Designing an antibody against toxin Y4kP

The target is Y4kP, a bacterial toxin, and the sequence used here may be just one domain of it.

Target sequence: MKIEWLPVAEKNRASQLAYVAERNLWAAIDMGDAIEAAVERLVEHPHIGRLGRREGTRELVVVGTPYVIAYRIESETVVILRLLHGAQRWPRRL

The site is mostly helical, with exposed hydrophobic side chains set among largely acidic neighbors. The binder is an antibody Fv, the paired variable domains of a heavy and a light chain.

Starting design: VH: EVKLDETGGGLVQPGRPMKLSCVASGFDFRTIFMNWVRQSPEKGLEWVAQIFIGGPNSETYYSDSVKGRFTISRDDSKSSVYLQMNNLRAEDMGIYYCTSLRRSGAYWGQGTLVTVSA VL: DVVMTQTPLSLPVSLGDQASISCRSSQSLQDDNGNSYLHWYLQKPGQSPKLLIYKNSNRASGVPDRFSGSGSGTDFTLKISRVEAEDLGVYFCSQALYVWLTFGGGTKLEIK

In silico complex, binder last:
């Protein structure tokens, strides 16, 4: 499986990690590594995420972080739609 | 495997500019915070600049000794990080490393030597 | 800025000896969860630094278990239980709690 990040999802990741890094740099490094590990799991096992809050999507909790990956599977590609804090209000459209 | 390769060092006169490049391979460069760290006999290891992930809007941070003179940037399509050094001073000379910090291992390039000579 | 102070500057040893290197920070490197963001690097002659220990006590991949880190707050120690020839070089402590990284002055481990 290939991985594709939507621009908004890349912005989500960058913003969340920057917020953490300004307070604790290594914690941001750990969280970045956790996100990468979660994405690698989706490369190998794209269906492991629960069915998402929006139709046609799936959600994977990033272990050890408050983050959730919202994604969909299109042919040979996992499309990362959002990276959200689990307590955030979910967007109406992914 | 992860590799970082610095280039662009050399001899430069005080007040002149120089640009360093670092090419990364073996990982998804878009997910990596990148640093420049320099090493000299007088000051040892000294952090210079950091750039966060996030493409063209990546946040940057600078040590006070270089702020206003140096600019760190990245080009994710080329897996590269750069350091534009303007108005070089004698205290800027040393070996410049690009580095990334990861739990699975911190990665440092081989370094590129910057010599500032009147 | 967080000032990192290493002692000793030079540590002559015989192969097989235990070695101990101290690092002190000018302020606590511990977060609210008790993690200490103190790291150790080894720089062998002619090489760039390589990570040995991260977050005080965690060995990086491929680092032998004869290396151990301990301490808390502002006082940290790297121990090598049985020095081997491949362990020779300069050891640096570093903090990565803040974006502005700082490093200790180094400790040269050498054969006496």
């Amino acid at each position: 499986m290939k991985i594709e990040w939507l621009p908004v999802a890349e912005k989500n990741r960058a913003s969340q990690l920057a917020y953490v890094a300004e307070r604790n740099l290594w914690a941001a490094i750990d969280m970045g590594d956790a996100i990468e590990a979660a994405v690698e799991r989706l490369v190998e096992h794209p269906h492991i995420g629960r069915l998402g809050r929006r139709e046609g999507t799936r959600e994977l909790v990033v272990v050890g972080t408050p983050y959730v990956i919202a994604y969909r599977i299109e042919s040979e590609t996992v499309v990362i739609l959002r990276l959200l804090h689990g307590a955030q209000r979910w967007p109406r459209r992914l | 495997e992860v590799k970082l390769d610095e280039t662009g060092g050399g001899l430069v006169q005080p007040g002149r500019p120089m640009k360093l490049s670092c090419v990364a391979s073996g990982f998804d460069f878009r997910t990596i915070f990148m640093n420049w760290v320099r090493q000299s006999p007088e000051k040892g290891l000294e952090w210079v600049a950091q750039i966060f992930i996030g493409g063209p809007n990546s946040e940057t941070y600078y040590s006070d000794s270089v702020k206003g003179r140096f600019t760190i940037s990245r080009d994710d399509s080329k897996s590269s990080v750069y350091l534009q050094m303007n108005n070089l001073r004698a205290e800027d000379m040393g070996i410049y490393y690009c580095t990334s910090l990861r739990r699975s291992g911190a990665y440092w390039g081989q370094g590129t030597l910057v010599t500032v000579s009147a | 800025d967080v000032v990192m102070t290493q002692t000793p500057l030079s540590l002559p040893v015989s192969l097989g000896d235990q070695a101990s290197i101290s690092c002190r920070s000018s302020q606590s490197l511990q977060d609210d969860n008790g993690n200490s963001y103190l790291h150790w690097y080894l720089q062998k002659p002619g090489q760039s630094p390589k990570l040995l220990i991260y977050k005080n006590s965690n060995r990086a991949s491929g680092v032998p278990d004869r290396f151990s880190g301990s301490g808390s707050g502002t006082d940290f120690t790297l121990k090598i239980s049985r020095v081997e020839a491949e362990d020779l070089g300069v050891y640096f402590c570093s903090q990565a709690l803040y974006v502005w990284l700082t490093f200790g002055g180094g400790t040269k481990l050498e054969i006496k």

Binder residues carry the prefix H: or L: and are numbered sequentially along each chain; target residues have no prefix. The site runs from E10 to E36. At the start, the heavy chain covers L17, A18 and A21 and reaches the acids D30, D33 and E36, while the light chain gathers around N24 and W26. Every statement about binding comes from a computed assessment of a predicted structure, with nothing measured. Each variant is built on the baseline, the best design so far, and compared with it.

1. What happens if we change V to I at position L:99, in CDR-L3? The mutation is expected to enhance affinity. Valine only grazes A21 and L25, whereas isoleucine packs against A21 and E22. Its extra carbon probably closes a gap while preserving the branched, hydrophobic character. This variant becomes the baseline.

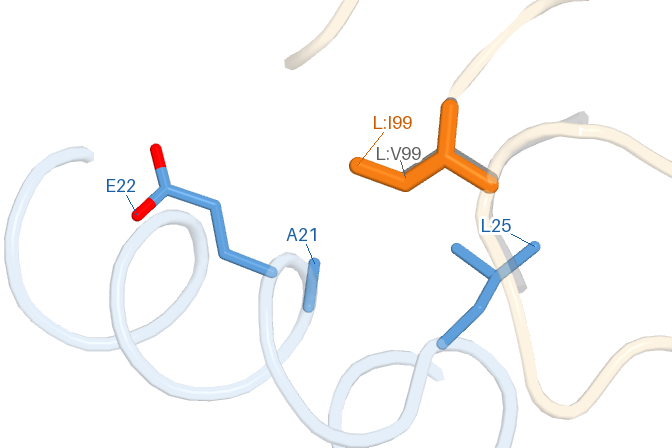
V to I at position L:99 beside A21, E22 and L25, with the old side chain in gray, the new one in orange and target residues in blue. Here and below, any dashes link polar atoms that lie close in one sampled model; the discussion ignores those that don't recur across predictions.

2. How about Y to H at position L:37, in CDR-L1? This is computed to be strongly unfavorable, and tyrosine stays. Both rings hydrogen-bond to N24 and pack against N24 and W26. Elsewhere, L:D31 gains a hydrogen bond to N24 and H:R103 packs against D33, while H:F33 loses L25. These shifts hardly explain so large a drop, though the smaller, more polar histidine may cover W26 less well.

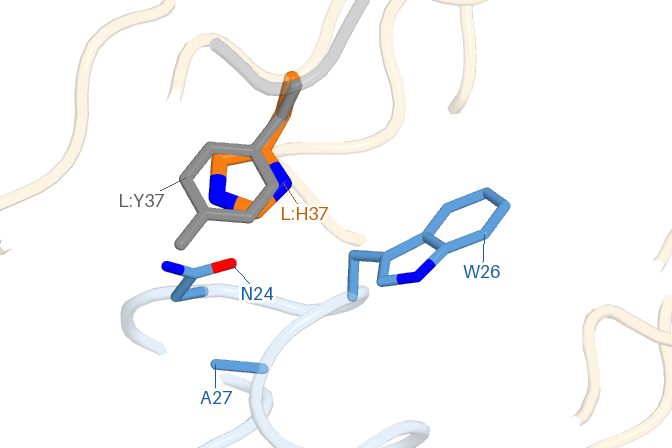
Y to H at position L:37, with N24, W26 and A27.

3. What follows from E to A at position H:59, in CDR-H2? It is expected to reduce affinity. The glutamate sits near E22, where like charges ought to repel, and alanine makes no lasting contact. The contacts leave this result unexplained: removing an apparent repulsion need not improve a design. We keep glutamate.

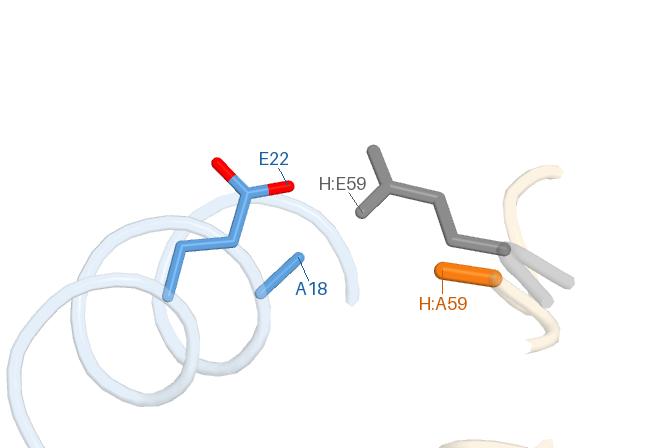
E to A at position H:59, with A18 and E22.

4. Suppose we pair F to L at position H:52, in CDR-H2, with R to T at position H:103, in CDR-H3? Predicted affinity is essentially unchanged. Leucine keeps phenylalanine's contact with A18 but loses A21. Threonine retains arginine's backbone hydrogen bond to D33 and adds one from its side chain. Other contacts shuffle, with H:F33 reaching A28 and H:Q50 leaving L25. Gains and losses may cancel, and neither mutation is kept.

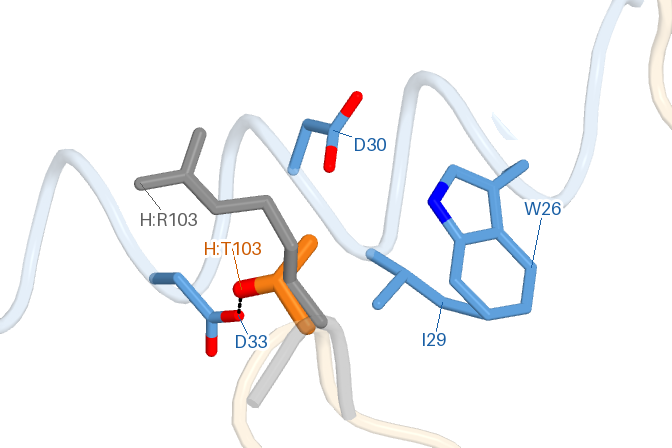
R to T at position H:103, with W26, I29, D30 and D33.

5. What do we get from D to E at position H:28, in CDR-H1, together with Y to E at position L:98, in CDR-L3? The pair is computed to be unfavorable and is set aside. H:D28 has no stable contact, and the longer glutamate just brushes E36. At L:98, either residue only skims L25. Added negative charge near an acidic site or the loss of the ring could be responsible, but we cannot separate the two mutations.

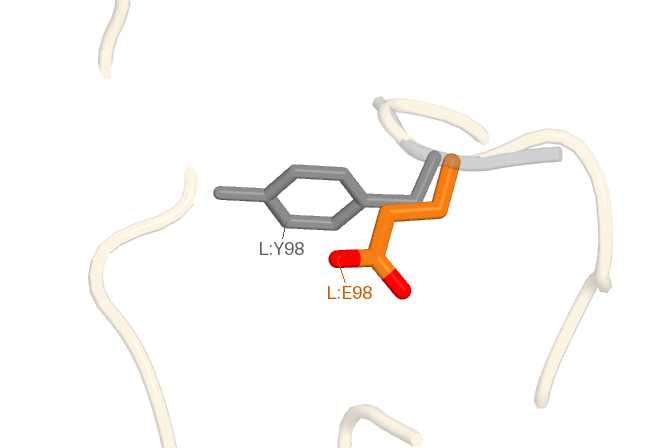
Y to E at position L:98, with no target residue near enough to draw.

6. And Y to V at position L:98, on its own? This is expected to reduce affinity sharply. Tyrosine has only a glancing contact with L25, yet with valine the complex can no longer be modelled reliably. Both variants lacking this ring fare worse, so it may support the loop's shape or the pairing of the chains. Tyrosine remains.

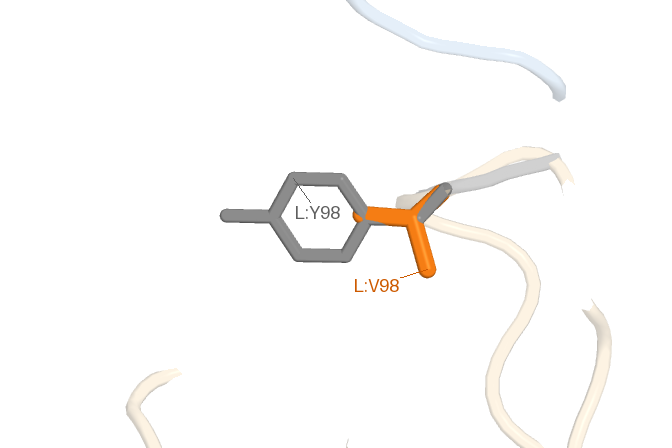
Y to V at position L:98, with no target residue within drawing range.

7. Where does K to R at position L:55, in CDR-L2, combined with L to G at position L:97, in CDR-L3, take us? The result is computed to be highly unfavorable. In the baseline, lysine lies against W26 and forms a salt bridge with D30, while leucine packs on N24 and makes a backbone-to-backbone hydrogen bond with L25. The variant has no dependable placement on the target. Arginine's broader tip might fit poorly, or glycine might loosen the loop. We keep neither.

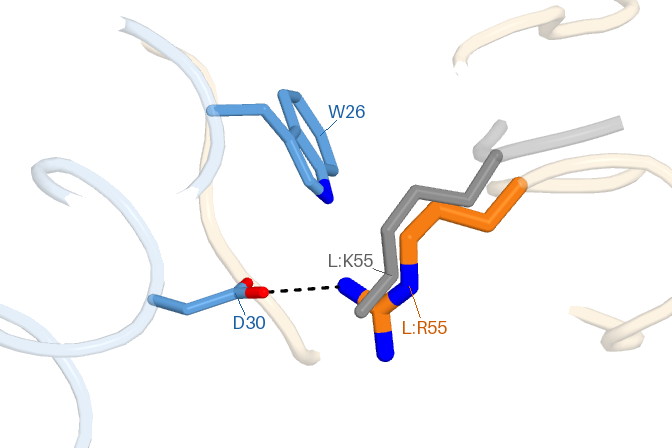
K to R at position L:55, with W26 and D30.

8. What if L to G at position L:97 comes instead with R to Y at position H:103? This combination is expected to reduce affinity greatly and is dropped. The binding arrangement is too uncertain to tell what becomes of arginine's backbone bond to D33 or leucine's contacts with N24 and L25. Suspicion falls on the glycine shared with the previous variant, but it is never tested alone, and a bulky tyrosine could also interfere.

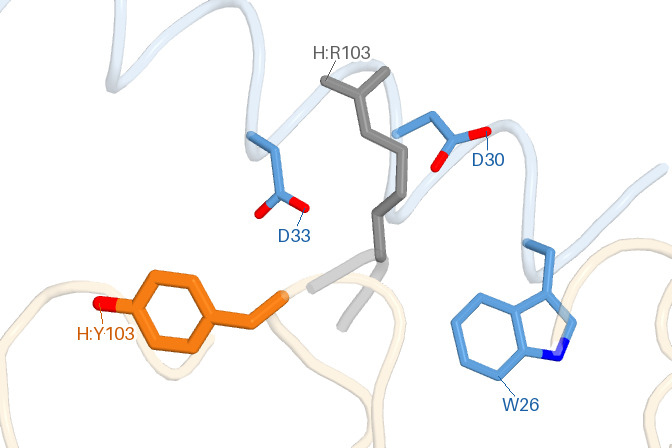
R to Y at position H:103, with W26, D30 and D33.

9. How does I to A at position H:53, in CDR-H2, fare? The mutation is computed to be unfavorable. Isoleucine rests against R13 and A14, whereas alanine makes only faint contact with A14 and L17. A lone methyl group seems too short to cover this stretch of helix, so isoleucine stays.

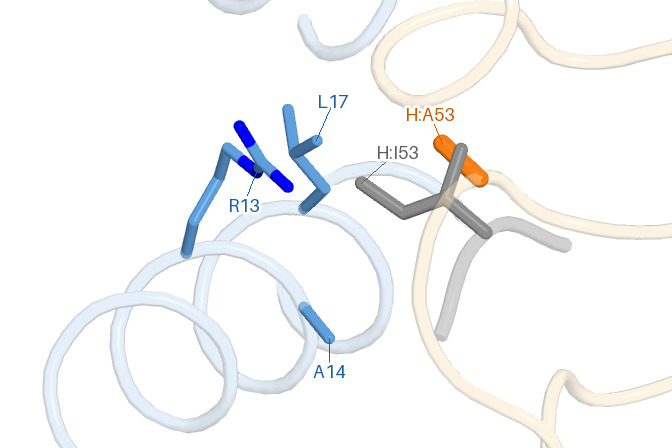
I to A at position H:53, with R13, A14 and L17.

10. What about R to S at position H:103? Serine is expected to enhance affinity. In the baseline, arginine's only steady contact is its backbone hydrogen bond to D33. Serine keeps that bond, packs against D33 and adds side-chain hydrogen bonds to both D30 and D33. A short hydroxyl side chain apparently meets these carboxylates better than a long, flexible cation does. This is the new baseline.

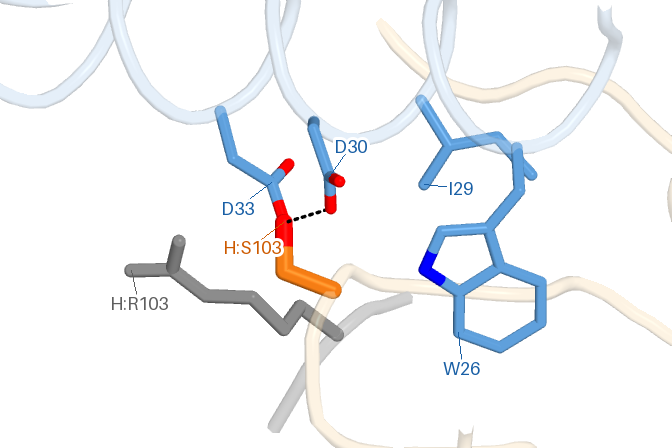
R to S at position H:103, with W26, I29, D30 and D33.

11. Now take F to Q at position H:33, in CDR-H1, with S to L at position H:103: what results? The prediction is strongly unfavorable. Phenylalanine spans L17, A21 and L25, but glutamine merely brushes I29. Leucine preserves the backbone bond and packing with D33 but cannot make serine's side-chain hydrogen bonds. H:Q50 also loses L25, although H:F52 gains L17 and H:Y61 packs on E22. A polar group now replaces hydrophobic packing and a hydrophobic group faces acids, so either may contribute. The baseline stands.

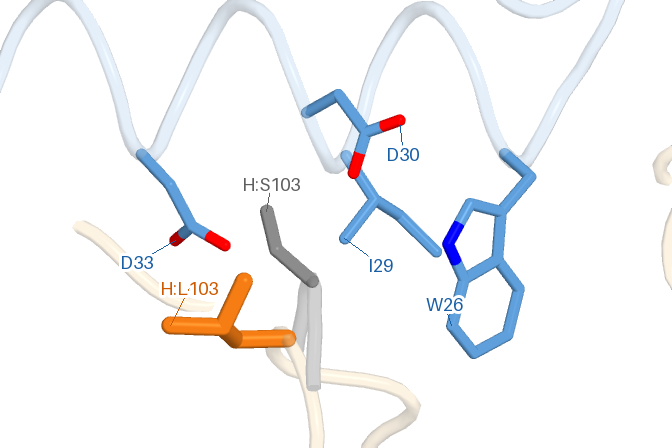
S to L at position H:103, with W26, I29, D30 and D33.

12. What comes of I to K at position H:32, in CDR-H1, plus G to A at position H:55, in CDR-H2? Together they are computed to be favorable. Isoleucine has no lasting contact, while lysine forms a salt bridge with E36. H:55 stays clear of the target with either residue. H:F33 gains A28, and H:S103 adds packing on D30 and a backbone bond to W26, though H:R102 loses its salt bridge with D33. The lysine is the more visible explanation, but alanine could help by stiffening its loop. Both enter the baseline.

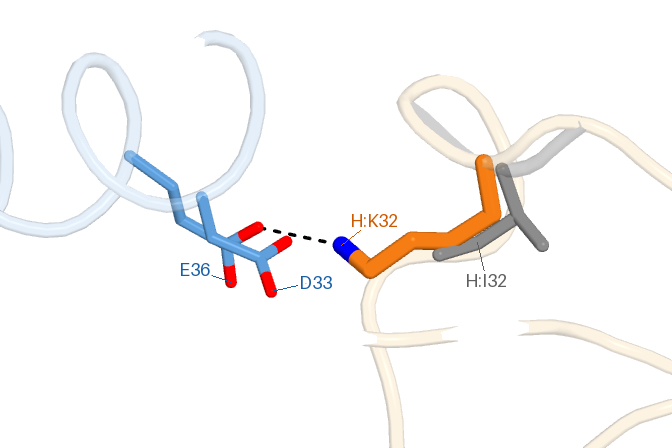
I to K at position H:32, with D33 and E36.

13. What is the effect of G to Y at position H:105, in CDR-H3? It is computed to be about neutral. Glycine lightly touches W26, and tyrosine finds no stable partner on the target. H:T31 loses a hydrogen bond to E36 and H:S103 its packing on D30 and D33, at no clear cost. With nothing gained, glycine stays.

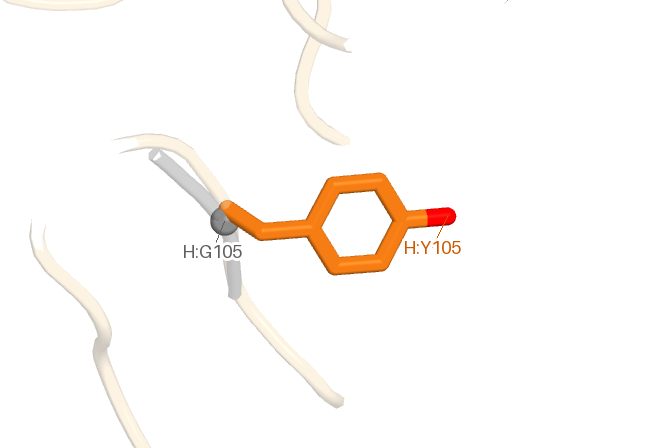
G to Y at position H:105, with no target residue close enough to show.

14. How does the interface respond to S to D at position H:103? Aspartate is expected to reduce affinity. Serine's hydrogen bonds and packing give way to a negative charge beside D30 and D33, so repulsion is a likely cause. H:T31 also loses E36, L:I99 loses E22, and H:F33 trades L17 for I29. We retain serine.

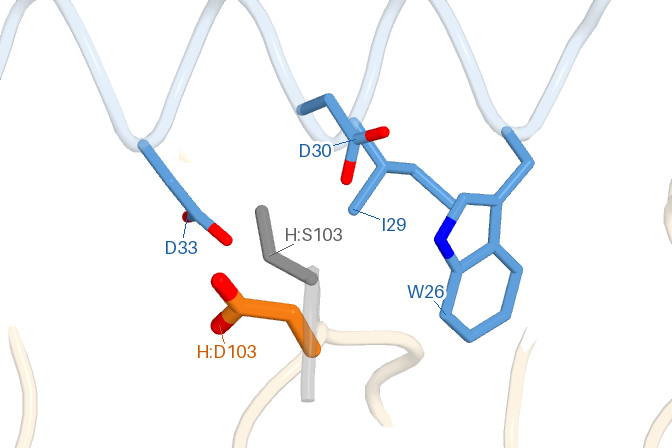
S to D at position H:103, with W26, I29, D30 and D33.

15. What does A to G at position L:96, in CDR-L3, do? Little change in affinity is expected. Glycine loses alanine's packing against W26 but keeps the backbone-to-backbone hydrogen bond with it, suggesting that the methyl group adds little. The baseline keeps alanine.

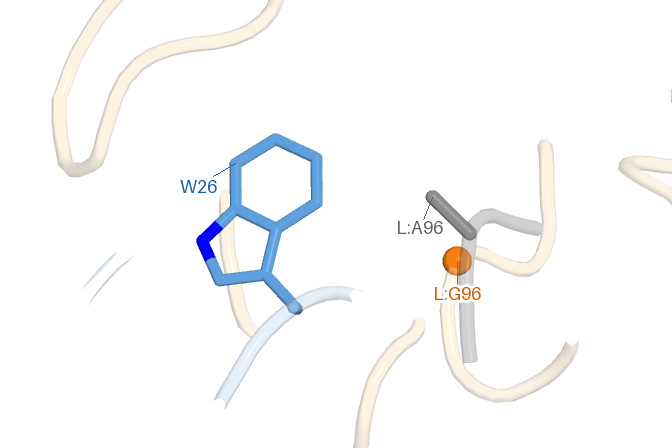
A to G at position L:96, with W26.

The best design is variant 12, which carries I to K at position H:32, G to A at position H:55, R to S at position H:103 and V to I at position L:99. It is computed to be far more favorable than the start, and its interface is predicted with confidence.

Final design: VH: EVKLDETGGGLVQPGRPMKLSCVASGFDFRTKFMNWVRQSPEKGLEWVAQIFIGAPNSETYYSDSVKGRFTISRDDSKSSVYLQMNNLRAEDMGIYYCTSLRSSGAYWGQGTLVTVSA VL: DVVMTQTPLSLPVSLGDQASISCRSSQSLQDDNGNSYLHWYLQKPGQSPKLLIYKNSNRASGVPDRFSGSGSGTDFTLKISRVEAEDLGVYFCSQALYIWLTFGGGTKLEIK

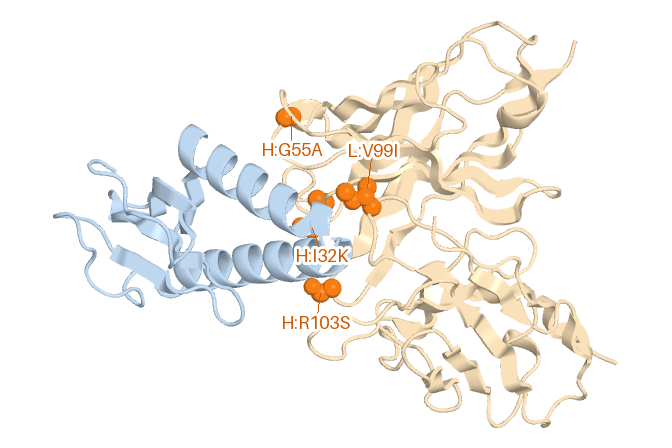
The whole final complex, with the target in pale blue, the binder in pale orange and side chains that differ from the start as orange spheres.

So what does this target want? The predictions favor hydrophobic cover along the helix: phenylalanine at H:33 over L17, A21, L25 and A28, and isoleucines at H:53 and L:99. Around N24 and W26, they favor tyrosine at L:37 and keeping CDR-L3's backbone bonds to L25 and W26. Leucine at L:97 and lysine at L:55 look prudent to retain, though neither is changed alone. At the acidic end, they favor a small hydroxyl at H:103 for D30 and D33 and, less certainly, a positive charge at H:32 for E36. They argue against an acid at H:103, against shrinking H:53, and against replacing L:Y98 with valine or H:E59 with alanine, however dispensable those two look from their contacts.